# Antibody variants against pyocin activator protein PrtN

Target, pyocin activator protein PrtN: MNDKILINPKTNQEYRDVPPTVAAEYLGVALNYVYEGLKKQTLPIGSAVQSDKGRWSYNIPIDRLKAYASGADISLLTTLLNKLIGSGNTINERTA

Starting antibody Fv, with heavy (H:) and light (L:) chains each numbered sequentially: VH: EVTLKESGPALVKPTQTLTLTCTFSGFSGSISDIRAGWIRQPPGKALEWLANILLFDKKHYNPSLKNRLTISKDTSKNQVVLTMTNMDPVDTATYYCARIRYLAFDVWGQGTMVTVSS VL: DIQMTQSPSSLSASVGDRVTITCLASEDINENLAWYQQKPGKAPKLLIYAADTLESGVPSRFSGSGSGTDYTLTISSLQPEDFATYYCQQYYTNPLTFGGGTKVEIK

Predicted structure:
Amino acid sequence: MNDKILINPKTNQEYRDVPPTVAAEYLGVALNYVYEGLKKQTLPIGSAVQSDKGRWSYNIPIDRLKAYASGADISLLTTLLNKLIGSGNTINERTA
Amino acid sequence: EVTLKESGPALVKPTQTLTLTCTFSGFSGSISDIRAGWIRQPPGKALEWLANILLFDKKHYNPSLKNRLTISKDTSKNQVVLTMTNMDPVDTATYYCARIRYLAFDVWGQGTMVTVSS
Amino acid sequence: DIQMTQSPSSLSASVGDRVTITCLASEDINENLAWYQQKPGKAPKLLIYAADTLESGVPSRFSGSGSGTDYTLTISSLQPEDFATYYCQQYYTNPLTFGGGTKVEIK
């Protein structure tokens, strides 16, 4: 049986949106580091959105998670910031 | 079916260093992909977490046992190893290794009783 | 550190009884809670994770519920093999911490 952590055992395919518990295991961090990092936007692996009833939902794209784990996320953030400086104050989905 | 088995000495003298091994069997893939922890239980008492070893050799230790614990993997033998220095009679307990999945301990070894006595 | 307080510390029950065990966390753990069953001389066995998700192979008479700081393990109809000690455990923050246990004894 495949025990690869990024493989969804129900589909036998890689997660596209990684559950926070799986992301915490993959990064080797405490689970609260992932939840709080997403809520406070200090962990650049995805996003957190709070519903009108106060519940949080999380989105962790697998490519963002892998890039962060390899150290490539710093490079992506630098590229995005340079683009924002050139185009004003609005943050958009950006790649060069 | 994944199984874990702890091994190590049943009796340790005070001040000695305890080394425990947890041998994984019945899994496919590499032990480098295994996440595992150690938990102990003094006779008649509650469970106490000791250490975890996660992916990319990330390690976390119970701070109450600060600087006494070392956890590692031996990939050549499919083992997770715990070392605990300066043993004392209060460390007498059953020591368990367990696999981590979705951050819970989903498979446990049978445990090994370690008595610390002169 | 997050402290886990279980209650009761022990209880006596008969086969067929509904048993409820509670676990209080000192801080919000966002449903990151596991329940374990331990029989004398044996290793703990995972019953429930994520507060309410049953581990594979665990009988459906076991259920978990709760949120925030308050969590409950329920055994809907106690069986002879369910006489054991039950532990809750939070895995939201390090250090990982267990409750003191609840011993379920035969009446």
């Amino acid at each position: 049986m495949n025990d690869k952590i990024l493989i969804n055992p129900k589909t036998n395919q890689e997660y596209r949106d990684v559950p926070p518990t799986v992301a915490a295991e993959y990064l080797g961090v405490a689970l609260n580091y992932v939840y709080e990092g997403l809520k406070k936007q200090t962990l650049p692996i995805g996003s957190a959105v709070q519903s009108d009833k106060g519940r949080w939902s999380y989105n962790i794209p697998i490519d963002r998670l892998k890039a962060y784990a390899s150290g490539a996320d710093i490079s992506l953030l630098t590229t995005l910031l340079n683009k924002l400086i050139g185009s004003g104050n609005t943050i958009n989905e950006r790649t060069a | 079916e994944v199984t874990l088995k702890e091994s190590g000495p049943a009796l340790v003298k005070p001040t000695q260093t305890l080394t425990l091994t947890c041998t994984f069997s019945g899994f496919s893939g590499s032990i480098s992909d295994i996440r595992a922890g150690w938990i102990r239980q003094p006779p008649g008492k509650a469970l106490e977490w000791l250490a975890n070893i996660l992916l990319f050799d990330k390690k976390h230790y119970n701070p109450s046992l600060k600087n006494r614990l070392t956890i590692s993997k031996d990939t050549s033998k499919n083992q997770v190893v715990l070392t605990m220095t300066n043993m004392d009679p209060v460390d007498t307990a059953t020591y368990y290794c367990a696999r981590i999945r979705y951050l819970a301990f989903d498979v446990w070894g049978q445990g090994t009783m370690v008595t610390v006595s002169s | 550190d997050i402290q886990m307080t279980q209650s009761p510390s022990s209880l006596s029950a008969s086969v067929g009884d509904r048993v409820t065990i509670t676990c209080l966390a000192s801080e919000d753990i966002n449903e990151n809670l596991a329940w374990y069953q331990q029989k004398p001389g044996k290793a703990p066995k995972l019953l429930i994770y994520a507060a309410d998700t049953l581990e594979s192979g665990v009988p459906s008479r076991f259920s978990g519920s709760g949120s925030g700081t308050d969590y409950t393990l329920t055994i809907s109809s106690l069986q002879p093999e369910d006489f054991a000690t039950y532990y809750c455990q939070q895995y939201y923050t390090n250090p990982l911490t267990f409750g003191g246990g609840t011993k379920v004894e035969i009446k």

Every structure here, and every gain, loss or lack of change, is estimated by computation rather than measured.

## 1. H:L103→V

Q: In CDR-H3, H:L103 rests against target T21, E25 and L31. What happens with the shorter valine?

A: Predicted affinity falls sharply, and the starting design remains the reference. The variant cannot be placed reliably on the target, so its contacts are unknown. Valine branches next to the backbone and may lack the reach to span this patch.

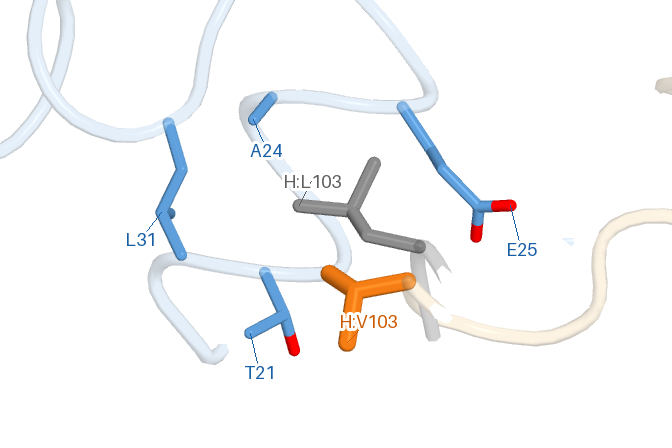
H:L103→V overlaid on the reference pose near target T21, A24, E25 and L31, with the old side chain gray, the new one orange and target residues blue. These views use one predicted model apiece and draw its polar contacts as dashes; the description keeps to bonds found in a majority of the models.

## 2. H:L55→V/H:R101→N

Q: H:L55 in CDR-H2 lies against target Y26, while H:R101 in CDR-H3 grazes target P9 and E25. How does shortening both play out?

A: The pair heavily underperforms the reference in silico and yields no dependable complex. Lost packing or lost positive charge near target E25 could be responsible, but the two mutations cannot be judged separately.

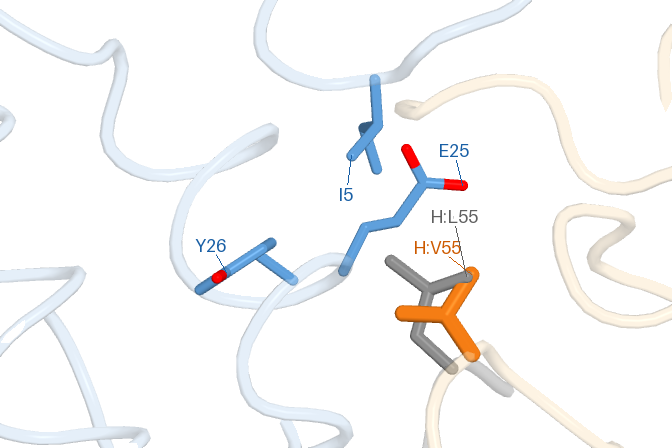
H:L55→V overlaid on the reference pose, with target I5, E25 and Y26.

## 3. H:I100→L

Q: H:I100 in CDR-H3 only brushes target E25. Does switching to its isomer matter?

A: Predicted affinity falls steeply, and the binding geometry becomes uncertain. So faint a contact does not explain the loss. Isoleucine may help shape the loop.

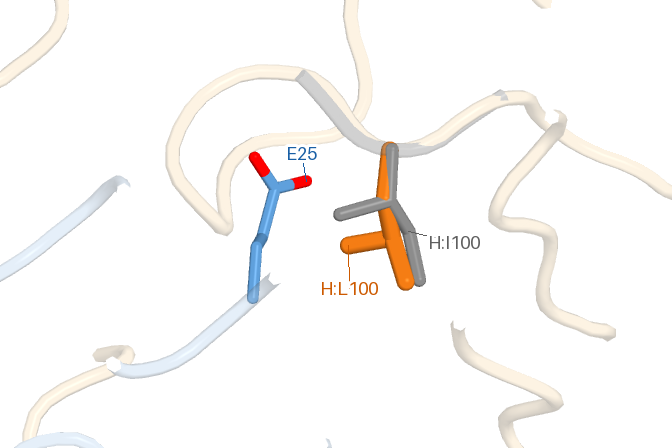
H:I100→L overlaid on the reference pose beside target E25.

## 4. H:S28→Y/H:R35→V

Q: In CDR-H1, H:S28 has no lasting target contact, whereas H:R35 packs against target E25 and forms a salt bridge with it. What follows from replacing both?

A: This variant underperforms by a wide margin in silico, with no trustworthy placement. Valine cannot pair with a carboxylate, which makes the salt bridge the likelier cause, although the added tyrosine may contribute.

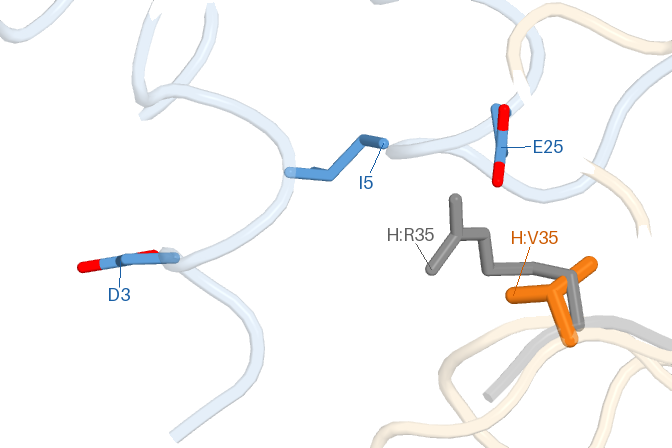
H:R35→V with target D3, I5 and E25.

## 5. H:F56→V

Q: H:F56 in CDR-H2 leans on target Y26. How does a smaller hydrophobic residue compare?

A: Predicted affinity falls, so the starting design is still the reference. No clear bound arrangement emerges. Valine is plausibly too short to engage the target tyrosine.

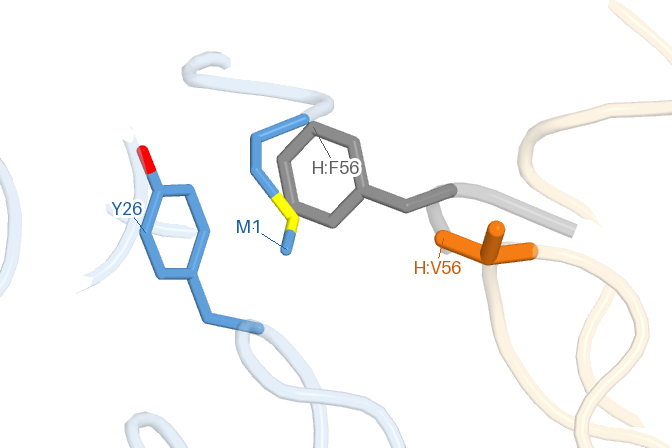
H:F56→V with target M1 and Y26.

## 6. L:Y92→N

Q: L:Y92 in CDR-L3 covers target L31, N32 and Y35. It also hydrogen-bonds to target E36 and, backbone to backbone, to target N32. What does asparagine do here?

A: A large fall in predicted affinity follows, and the complex cannot be modelled with confidence. A small polar amide is probably a poor partner for the target's leucine and tyrosine.

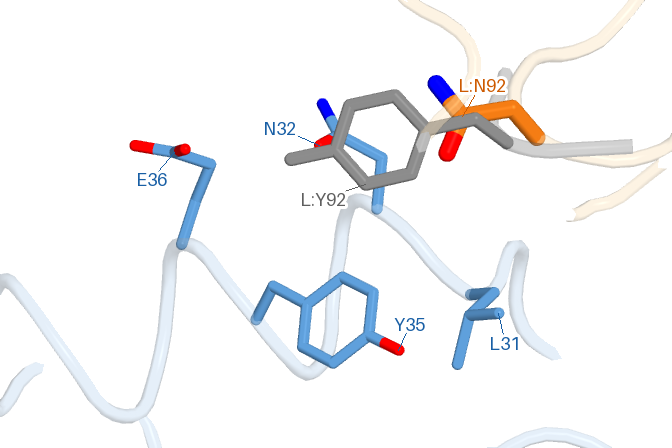
L:Y92→N with target L31, N32, Y35 and E36.

## 7. H:F56→R

Q: What if the H:F56 ring, which sits against target Y26, gives way to a long, charged arginine?

A: Predicted affinity rises sharply, and this variant becomes the reference. H:R56 still packs against target Y26 and adds hydrogen bonds to it, including to its backbone. The likely advantage is that arginine does both jobs: its hydrocarbon stem packs while its tip donates hydrogen bonds, which phenylalanine and valine side chains cannot.

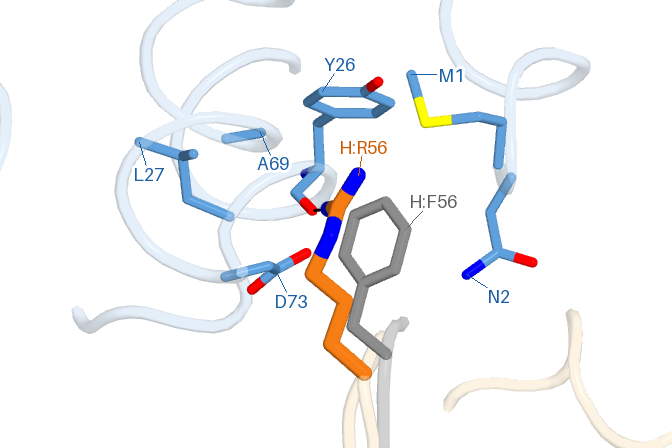
H:F56→R with target M1, N2, Y26, L27, A69 and D73.

## 8. L:Y92→L/L:T93→S

Q: L:Y92 contacts target L31, N32, Y35 and E36. Its neighbour L:T93 touches target N32 and, in this reference, hydrogen-bonds to it. How does trimming both fare?

A: The pair outperforms the reference in silico and is carried forward with H:F56→R. L:L92 keeps the packing and the backbone bond but gives up the bond to target E36, while L:S93 only skims target N32. Read alongside variant 6, this suggests that nonpolar bulk at L:92 matters more than the hydroxyl. Neither mutation can be credited alone.

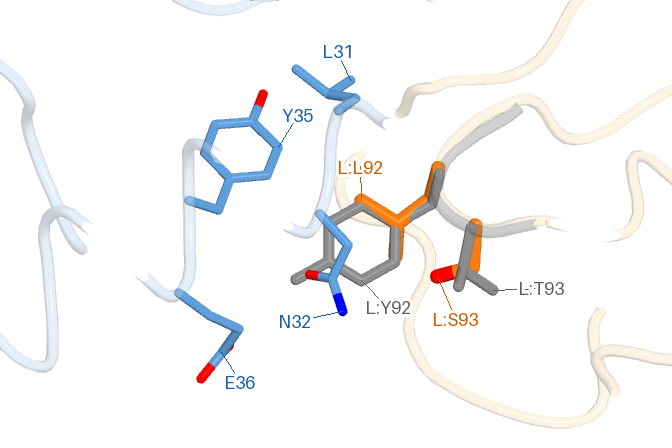
L:Y92→L/L:T93→S with target L31, N32, Y35 and E36.

## 9. H:R56→G

Q: H:R56 holds target Y26 through packing and hydrogen bonds. What is the effect of removing its side chain?

A: The variant underperforms in silico, and arginine stays. H:G56 makes no persistent target contact. H:L55 now meets target I5 and H:K58 hydrogen-bonds to the backbone of target L27, but these apparently do not make up for the lost grip.

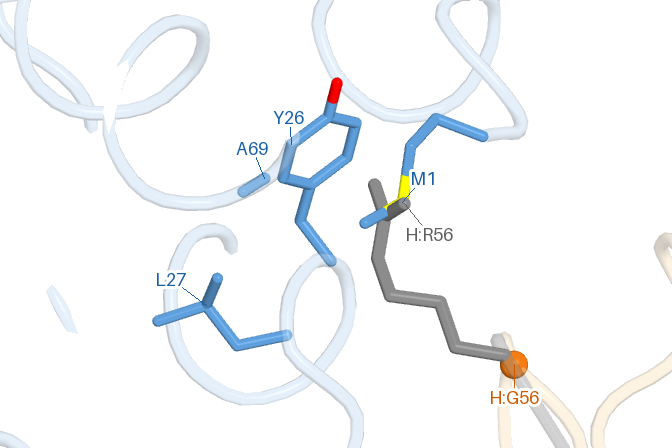
H:R56→G with target M1, Y26, L27 and A69.

## 10. H:L54→F

Q: H:L54 in CDR-H2 sits over target G28. How does an aromatic ring compare?

A: Predicted affinity rises, and the mutation joins the reference. H:F54 covers both target E25 and G28. Glycine leaves the target backbone exposed, which probably suits a broad, flat ring. Elsewhere, H:R35 and H:Y102 gain packing with target I5, as does H:I100 with target E25. H:R56 loses a hydrogen bond to target Y26 but keeps the one to its backbone.

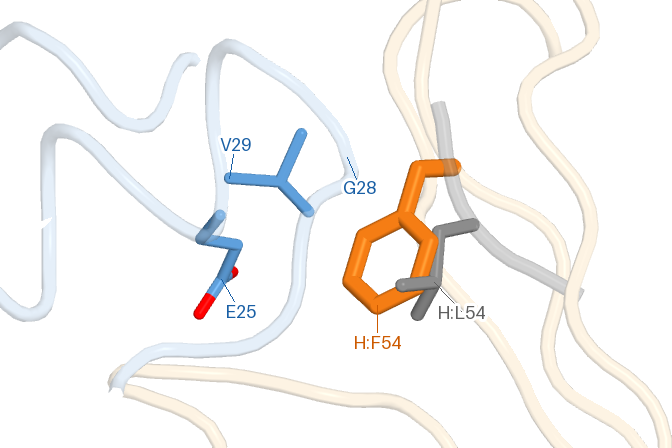
H:L54→F with target E25, G28 and V29.

## 11. H:I34→R

Q: In the current reference, H:I34 of CDR-H1 lies against target D3. What comes of putting a positive charge near this acid?

A: Predicted affinity falls, and isoleucine is retained. H:R34 finds no stable target partner, and H:Y102 loses touch with target I5. Opposite charges need suitable geometry to pair, and the compact isoleucine may support the local structure better.

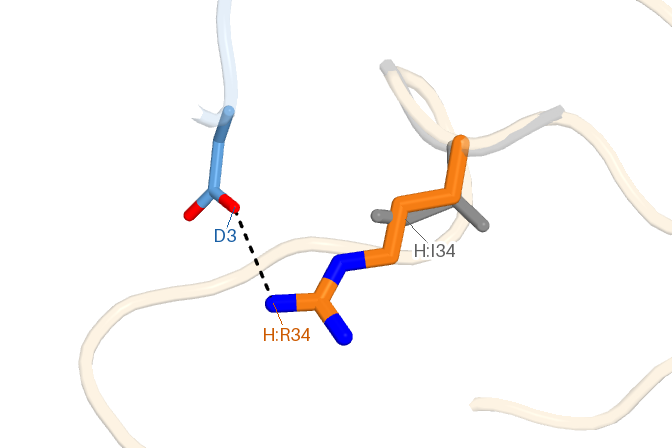
H:I34→R with target D3.

## 12. H:L103→I

Q: H:L103 spans target T21, E25 and L31, and its backbone hydrogen-bonds to that glutamate. What does moving its branch point do?

A: The variant underperforms badly in silico and is set aside. H:I103 keeps the hydrogen bond and its contacts with target T21 and E25, but trades target L31 for A24. H:Y102 leaves target I5 and P9, and L:L92 loses a backbone bond to target L31, although H:H60 reaches target V29 and L:Y91 meets target L31. Both valine and isoleucine branch next to the backbone, so this site seems to need leucine's shape.

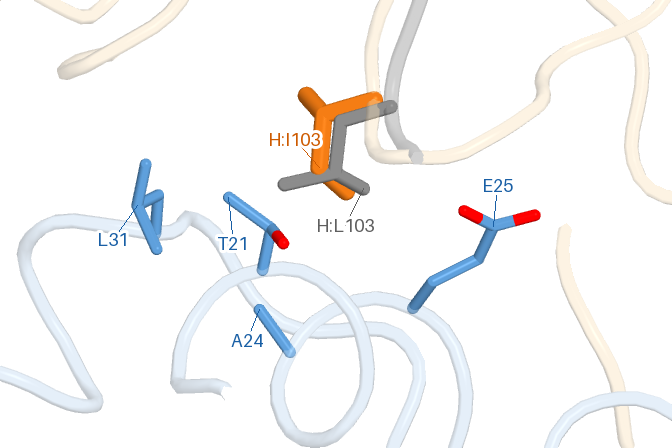
H:L103→I with target T21, A24, E25 and L31.

## 13. H:F54→N

Q: H:F54 lies across target E25 and G28. What happens with a small side chain that can form hydrogen bonds?

A: Predicted affinity falls far below that of the reference. H:N54 touches target G28 and bonds to its backbone, but neither it nor H:I100 packs against target E25 any longer. H:Y102 also loses target I5 and P9. Surface coverage appears to be worth more here than the new bond, consistent with phenylalanine's advantage over leucine.

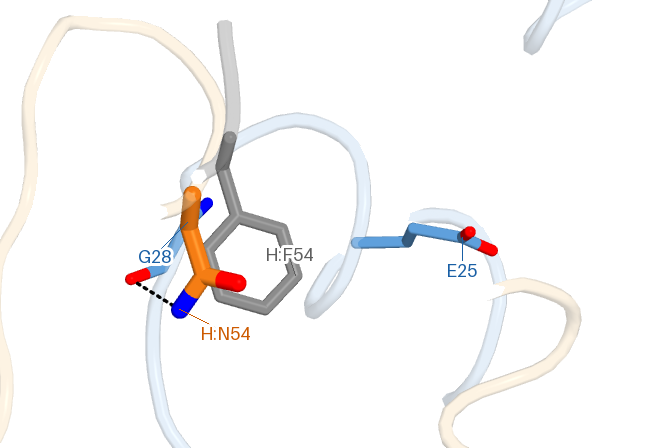
H:F54→N with target E25 and G28.

## 14. L:S93→G

Q: L:S93 makes only glancing contact with target N32. Does its side chain matter?

A: Predicted affinity is essentially unchanged, and the reference keeps serine. L:G93 has no consistent target contact, suggesting that the serine side chain contributes little.

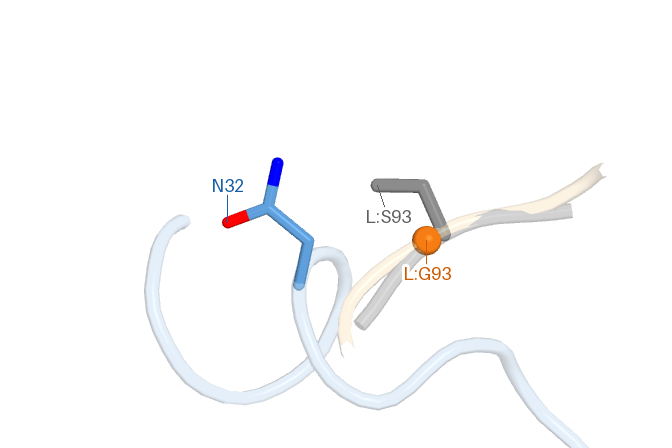
L:S93→G with target N32.

## 15. H:F27→L/L:Y91→G

Q: H:F27 in CDR-H1 rests on target D3, and L:Y91 in CDR-L3 just reaches target L31. What results from replacing both rings?

A: In silico, the pair underperforms, and the reference stands. H:L27 no longer holds target D3, while L:G91 remains in marginal contact with target L31. H:Y102 loses target I5, P9 and V22, though H:H60 gains target V29 and L:N30 gains target Y35. Either ring might help position CDR-H3, but their effects are not separated.

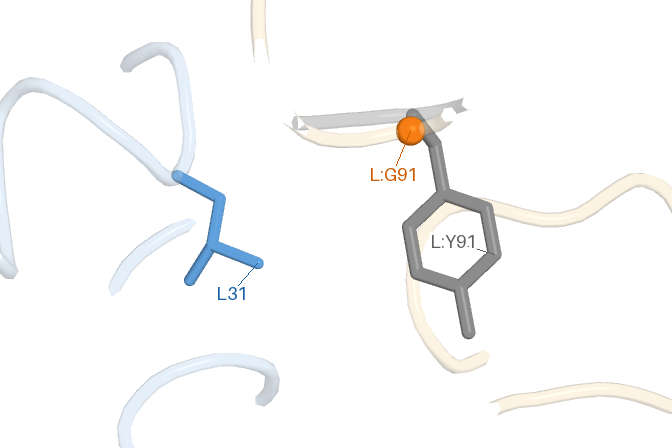
L:Y91→G with target L31.

## What PrtN wants from a binder

The best design is variant 10, which carries H:L54→F/H:F56→R/L:Y92→L/L:T93→S. It far outperforms the starting design in silico, and its interface is modelled with confidence.

Final sequence: VH: EVTLKESGPALVKPTQTLTLTCTFSGFSGSISDIRAGWIRQPPGKALEWLANIFLRDKKHYNPSLKNRLTISKDTSKNQVVLTMTNMDPVDTATYYCARIRYLAFDVWGQGTMVTVSS VL: DIQMTQSPSSLSASVGDRVTITCLASEDINENLAWYQQKPGKAPKLLIYAADTLESGVPSRFSGSGSGTDYTLTISSLQPEDFATYYCQQYLSNPLTFGGGTKVEIK

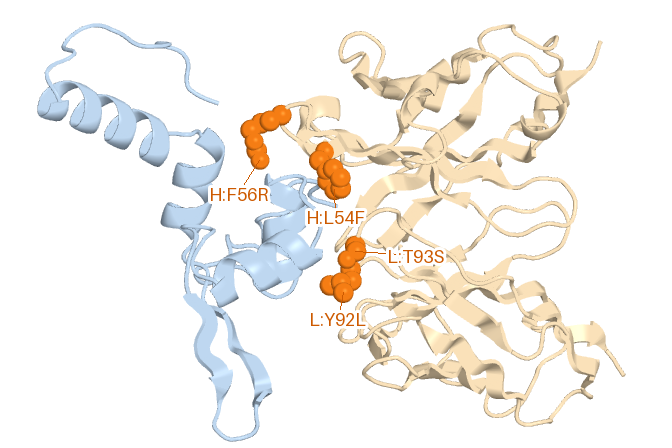
The final complex, with the target pale blue, the binder pale orange and side chains that differ from the start as orange spheres.

The predictions favor a binder that surrounds target E25, with arginine at H:35 for a salt bridge, phenylalanine at H:54 extending over target G28, and leucine at H:103 spanning target T21 and L31. At H:56 they favor arginine, which both packs against and hydrogen-bonds to target Y26. The patch of target L31, N32 and Y35 appears to want nonpolar bulk at L:92, such as leucine, while L:93 tolerates serine or glycine.

The predictions argue against valine or isoleucine at H:103, asparagine at H:54 or L:92, and short side chains at H:56. They also prefer isoleucine to arginine at H:34 and to leucine at H:100, so neither a nearby opposite charge nor a conservative swap should be assumed safe.